The starting design is a nanobody that lays its CDR3 loop along a strand of large ribosomal subunit protein bL21. All structures and binding effects here are computed predictions, not measurements.

Target: MYALVEIKGKQYKAEKGALLTVDRLDTPEGQELEFDSVLLTSDGEKVSVGTPYVDGVKVKVSVEGEEKGDKVTIFKFKKRKAYRKRQGHRQKYSSIRVTDIIGA

Starting design: EVQLVESGGGLVQPGGSLRLSCAASGFTFSNNYMSWVRQAPGKGLEWIGRISYEGNPAYNPSLKSLVTISRDNSKNTLYLQMNSLRAEDTATYYCAKLTVVIGGGRPSYRPAYWGQGTTVTVSS

Predicted structure:
């Protein structure tokens, strides 16, 4: 049993017990979350496809922590005369554990 | 296991004030949205308001002038202060722990766990 869930414009395969690394959700550890943006479900025999979301299906998760991605350098030429502008950026992520798929 | 125990209910005269408490255990109270809901005899559930883990409340507009929701995270306790009570405020008052539901729009909030309630009677 799995569901394809949309979180902040990206898609993730959700299975009970899976750990997903998603863009930061601004939700603390211990707060229960559900996603109802489920694009499809599969039980190994039947696939239900949403238009765009499958009604009555939710993915229940628990926030386990926050992670930082690799630091990336954003390089800009046209902002300075003789110097290149260098910017550091570090994408923040939430680690979430799929605890249940409800309604599938 | 999640436990929510409401207290502070009783008989109060019209125009009076009352503070209800909800003792929480079995979860990290300080990281959770909480809510108060009431049910008058023979009526459906009426949402009173919610409070974020940061202490920012949101209220039912029809009750906003009568109630104040607060929390003390050091005591794992949720509070409901009610003022200028009227006979129509007679109800069983419930504390609830919320689940945050995220989808394509604004977050919504669903009560996931409830206490047994405490009864408030407003009568002369």
């Amino acid at each position: 049993m799995y569901a394809l869930v949309e979180i902040k414009g990206k898609q993730y395969k959700a299975e009970k017990g899976a750990l997903l690394t998603v863009d930061r959700l601004d939700t603390p550890e211990g707060q229960e979350l559900e996603f109802d943006s489920v694009l499809l479900t599969s039980d190994g025999e039947k696939v239900s496809v949403g238009t765009p979301y499958v009604d009555g299906v939710k993915v229940k998760v628990s926030v386990e922590g926050e992670e930082k991605g690799d630091k990336v350098t954003i390089f800009k030429f046209k902002k300075r005369k003789a110097y290149r502008k260098r910017q550091g950026h570090r994408q923040k992520y939430s680690s979430i554990r799929v605890t249940d798929i409800i309604g599938a | 296991e999640v436990q929510l125990v409401e207290s502070g209910g009783g008989l109060v005269q019209p125009g009076g004030s009352l503070r209800l408490s909800c003792a929480a255990s079995g979860f990290t109270f300080s990281n959770n949205y909480m809510s108060w809901v009431r049910q008058a005899p023979g009526k459906g559930l009426e949402w009173i308001g919610r409070i974020s883990y940061e202490g920012n409340p949101a209220y039912n507009p029809s009750l906003k002038s009568l109630v104040t929701i607060s929390r003390d995270n050091s005591k794992n306790t949720l509070y409901l202060q009610m003022n200028s009570l009227r006979a129509e405020d007679t109800a069983t008052y419930y504390c609830a722990k919320l689940t945050v539901v995220i989808g394509g729009g604004r977050p919504s909030y669903r009560p996931a766990y409830w206490g047994q309630g405490t009864t408030v009677t407003v009568s002369s």

Numbering is sequential along each chain, not by antibody convention. Binder Val100 and Ile102 make backbone hydrogen bonds with target Glu32, Glu34 and Asp36, while binder Lys97 and Arg110 form salt bridges with those two glutamates. CDR1 and CDR2 meet the target loop spanning Pro28 to Gln31. Each variant makes swaps in the binder, starting from the best design so far.

## Variant 1

Problem: Does leucine in place of Val101 gain or lose affinity?

Solution: It loses predicted affinity. Valine rests against target Asp36, where the longer leucine may fit poorly, though the variant has no reliable modelled placement.

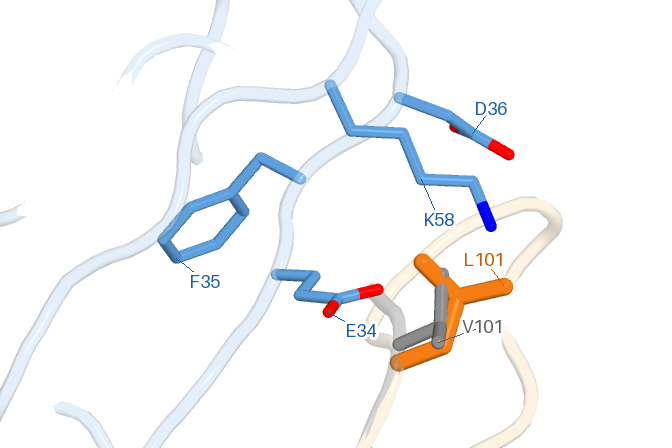
Leucine (orange) in place of Val101 (gray), with target Glu34, Phe35, Asp36 and Lys58 (blue). The close-ups each come from a single predicted structure, whose polar contacts are dashed; the discussion ignores those that don't recur across predictions.

## Variant 2

Problem: Is phenylalanine in place of Tyr53, with glutamate in place of Gly103, worth pursuing?

Solution: No, predicted binding is worse. The tyrosine lies against target Pro28, and the glycine grazes target Asp36 and Ser37. The new contacts are uncertain; repulsion from Asp36 or the missing hydroxyl could be responsible.

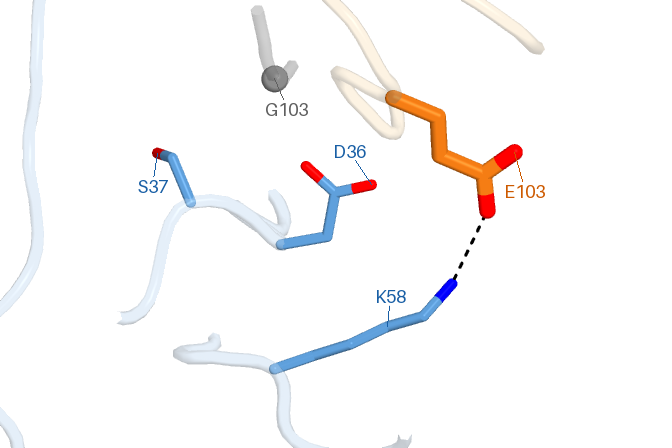
Glutamate in place of Gly103, with target Asp36, Ser37 and Lys58.

## Variant 3

Problem: What does tyrosine in place of Asn32 do to affinity?

Solution: It reduces predicted affinity. Asparagine hydrogen-bonds to the target's Gly30 backbone and touches Gln31. Tyrosine cannot be placed reliably, and is probably too long to keep that bond.

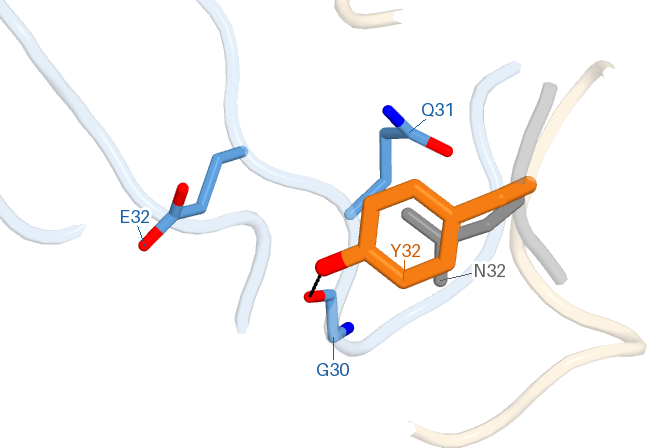
Tyrosine in place of Asn32, with target Gly30, Gln31 and Glu32.

## Variant 4

Problem: Is arginine in place of Gly103 likely to make the binder stickier?

Solution: No, it is predicted to be less sticky. Target Asp36 offers an opposite charge beside the glycine, yet no dependable arrangement emerges. The position may need glycine's smallness or flexibility.

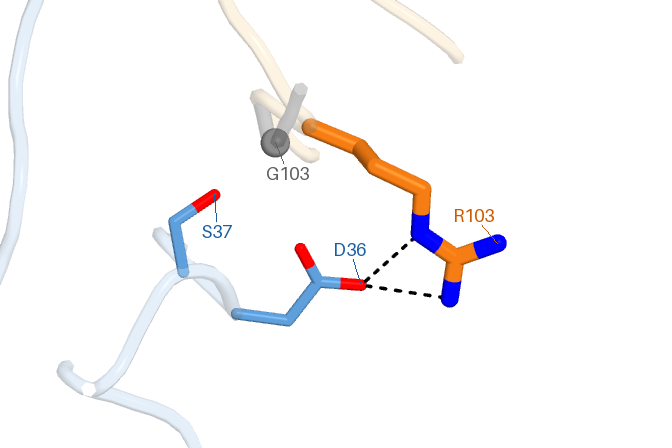
Arginine in place of Gly103, with target Asp36 and Ser37.

## Variant 5

Problem: Label asparagine in place of Tyr53, with glutamine in place of Val101, as gain, loss or neutral.

Solution: A predicted loss. The original residues lean on target Pro28 and Asp36, respectively. Polar amides may pack less well, but their contacts are unresolved and neither swap is isolated.

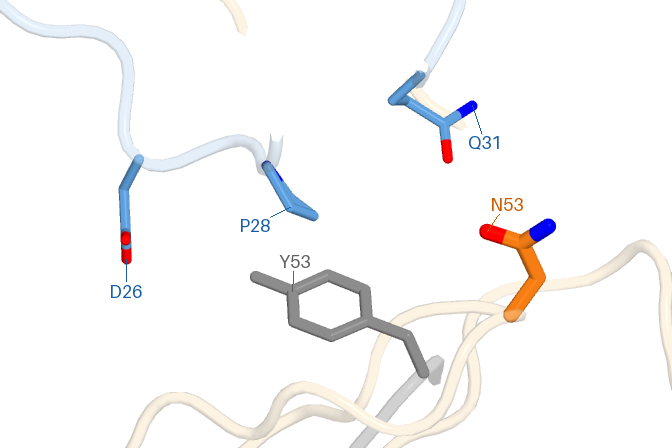
Asparagine in place of Tyr53, with target Asp26, Pro28 and Gln31.

## Variant 6

Problem: Assess whether phenylalanine in place of Asn31 damages binding.

Solution: It does; predicted binding suffers. Asparagine touches target Pro28 and hydrogen-bonds to the Glu29 backbone. The ring's position is uncertain, but it cannot supply that bond, which may explain the loss.

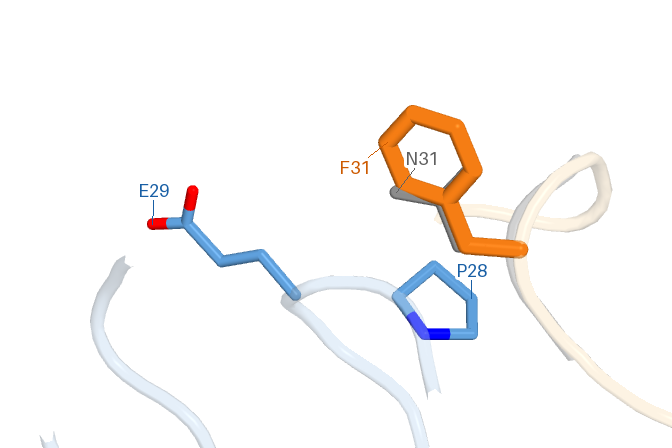
Phenylalanine in place of Asn31, with target Pro28 and Glu29.

## Variant 7

Problem: Does tyrosine in place of Val100, with arginine in place of Ile102, gain or lose affinity?

Solution: Predicted affinity falls sharply. Both original residues pair with the target backbone and cover its Leu33. No trustworthy complex emerges, suggesting that bulk, charge or both disrupt this pairing.

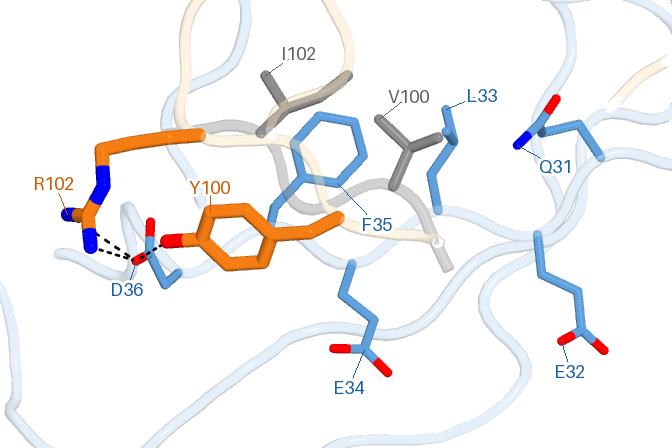
Tyrosine in place of Val100 and arginine in place of Ile102, with target Gln31 through Asp36.

## Variant 8

Problem: Is alanine in place of Asn31, with tryptophan in place of Ile102, worth pursuing?

Solution: No, it is expected to bind worse. Alanine cannot keep asparagine's bond to target Glu29, and tryptophan may crowd target Leu33 and Phe35, where isoleucine fits. With the geometry unsettled, either could matter.

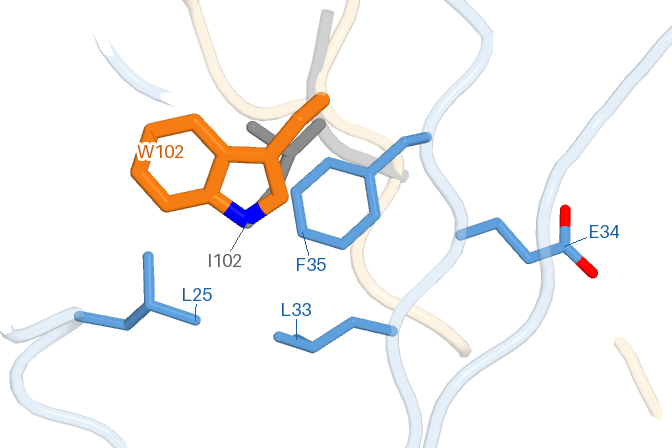
Tryptophan in place of Ile102, with target Leu25, Leu33, Glu34 and Phe35.

## Variant 9

Problem: What does tryptophan in place of Thr99 do to affinity?

Solution: It lowers computed affinity. Threonine hydrogen-bonds to target Glu32 and nestles against the stretch through Glu34. Tryptophan finds no convincing position, perhaps because this spot suits a small, polar side chain.

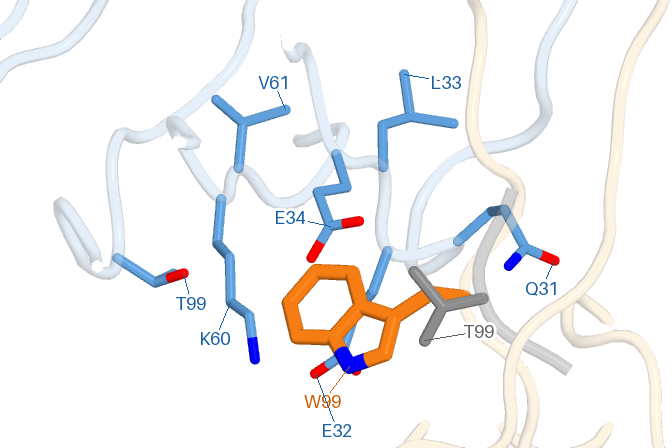
Tryptophan in place of binder Thr99, with target residues including Gln31 through Glu34.

## Variant 10

Problem: Is glycine in place of Leu98, with leucine in place of Gly103, likely to make the binder stickier?

Solution: No, it is predicted to be far less sticky. Leu98 bonds through its backbone to target Gln31. Glycine might loosen that segment, and the new leucine might crowd target Asp36, but neither is placed with confidence.

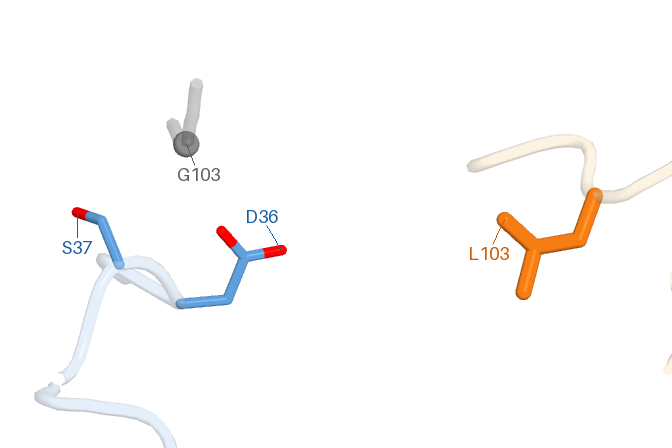
Leucine in place of Gly103, overlaid on the earlier design's pose, with target Asp36 and Ser37.

## Variant 11

Problem: Label glutamate in place of Tyr33, with leucine in place of Gly103, as gain, loss or neutral.

Solution: A large predicted loss. The tyrosine's backbone bonds to target Gln31, while the new contacts are unclear. Adding negative charge near an acidic surface may hurt, as may losing the glycine.

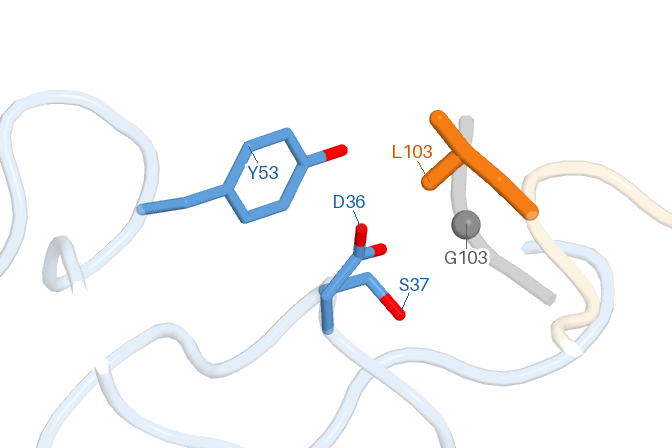
Leucine in place of Gly103, with target Asp36, Ser37 and Tyr53.

## Variant 12

Problem: Assess whether isoleucine in place of Val100 damages binding.

Solution: It doesn't; predicted binding improves, and the swap is kept. Isoleucine retains valine's backbone bonds to target Glu32 and Glu34 and its packing against Gln31 and Leu33. The extra carbon may fill the space better, although the contacts alone don't explain the gain, and binder Lys97 loses its salt bridge.

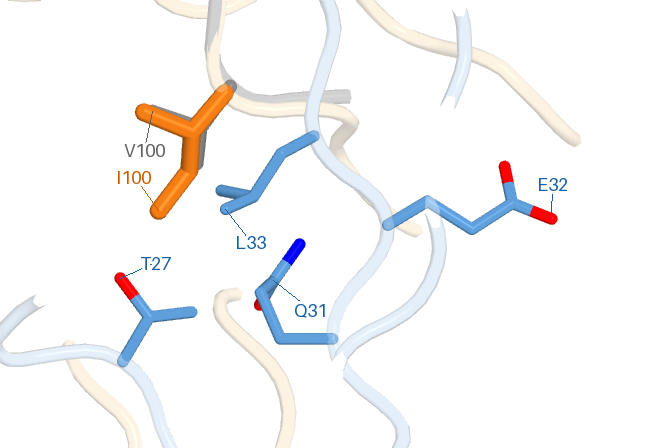
Isoleucine in place of Val100, with target Thr27, Gln31, Glu32 and Leu33.

## Variant 13

Problem: Does arginine in place of Gly104 gain or lose affinity?

Solution: It gains predicted affinity and is carried forward. Glycine has no lasting target contact. Arginine forms a salt bridge with target Asp55, hydrogen-bonds to the target backbone at Asp36 and Val54, and lies against target Asp36 and Tyr53. Its own backbone also bonds to Asp36. This added anchor probably explains the gain.

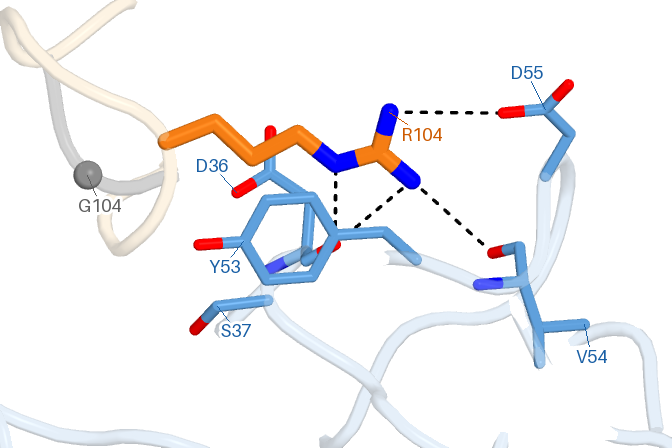
Arginine in place of Gly104, with target Asp36, Ser37, Tyr53, Val54 and Asp55.

## Variant 14

Problem: Is serine in place of Tyr53, with asparagine in place of Leu98, worth pursuing?

Solution: No, predicted binding is far worse. In the best design so far, binder Tyr53 covers target Pro28 and Gln31 and bonds to the Asp26 backbone; serine only brushes Pro28. Asparagine keeps leucine's backbone bond to target Gln31, but binder Thr99 loses its packing against target Leu33. Reduced packing is a plausible cause, and either swap may contribute.

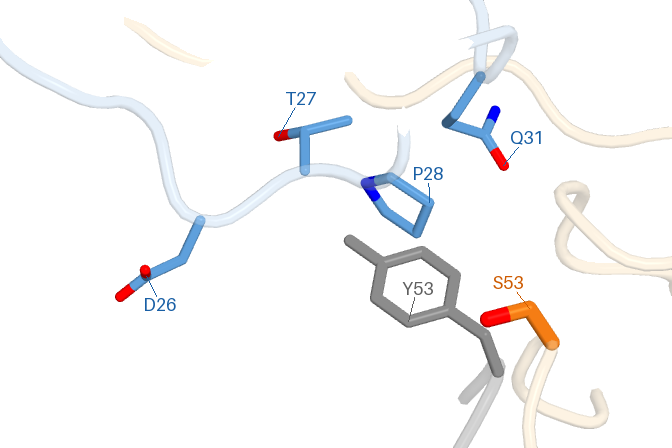
Serine in place of Tyr53, with target Asp26, Thr27, Pro28 and Gln31.

## Variant 15

Problem: What does valine in place of Tyr33, with serine in place of Ala112, do to affinity?

Solution: It raises predicted affinity, and both swaps stay. Valine preserves the backbone bond to target Gln31. Serine hydrogen-bonds to target Glu32, which alanine hardly reaches. That bond may help, but neither swap is tested alone.

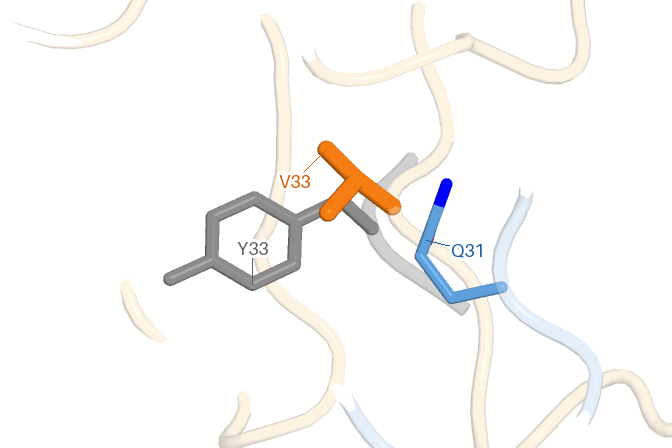
Valine in place of Tyr33, with target Gln31.

## Variant 16

Problem: Is glycine in place of Arg104, with lysine in place of Arg110, likely to make the binder stickier?

Solution: No, it is modelled as less sticky, so both arginines stay. Glycine merely skims target Asp36 and Tyr53, giving up arginine's bonds. Lysine keeps the salt bridge to target Glu34 and, like arginine, sits near the positive target Lys58. Variant 13 suggests that losing Arg104 is the likelier cause.

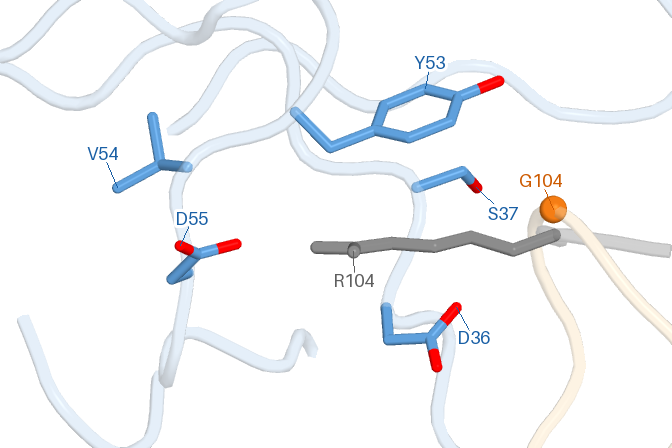
Glycine in place of Arg104, with target Asp36, Ser37, Tyr53, Val54 and Asp55.

## What the target wants

The best design overall is variant 15, which carries Val33, Ile100, Arg104 and Ser112. It is predicted to bind far better than the start, through a confidently modelled interface that again includes the Lys97 salt bridge.

Final design: EVQLVESGGGLVQPGGSLRLSCAASGFTFSNNVMSWVRQAPGKGLEWIGRISYEGNPAYNPSLKSLVTISRDNSKNTLYLQMNSLRAEDTATYYCAKLTIVIGRGRPSYRPSYWGQGTTVTVSS

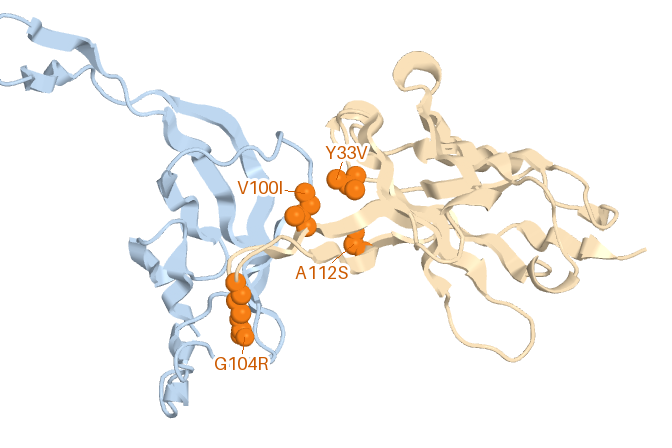
The final complex, with the target pale blue, the binder pale orange and side chains that differ from the start as orange spheres.

The predictions favor a CDR3 that pairs its backbone with target Glu32 through Asp36, using the beta-branched Thr99, Ile100, Val101 and Ile102. Around this core, they favor positive or hydrogen-bonding partners for the target's acids: binder Lys97 and Ser112 for Glu32, Arg110 for Glu34, and Arg104 for Asp36 and Asp55. At the target's Pro28 loop, they favor the small amides of binder Asn31 and Asn32 and the ring of binder Tyr53.

They disfavor aromatic rings at binder positions 31, 32 and 99, and leucine at 101. Variants with much larger residues at 100 or 102, or without Leu98, also fare worse, though these involve paired swaps. Every variant replacing Gly103 loses predicted affinity, including the one with arginine alone, so positive charge appears to help only where the loop can present it to a partner.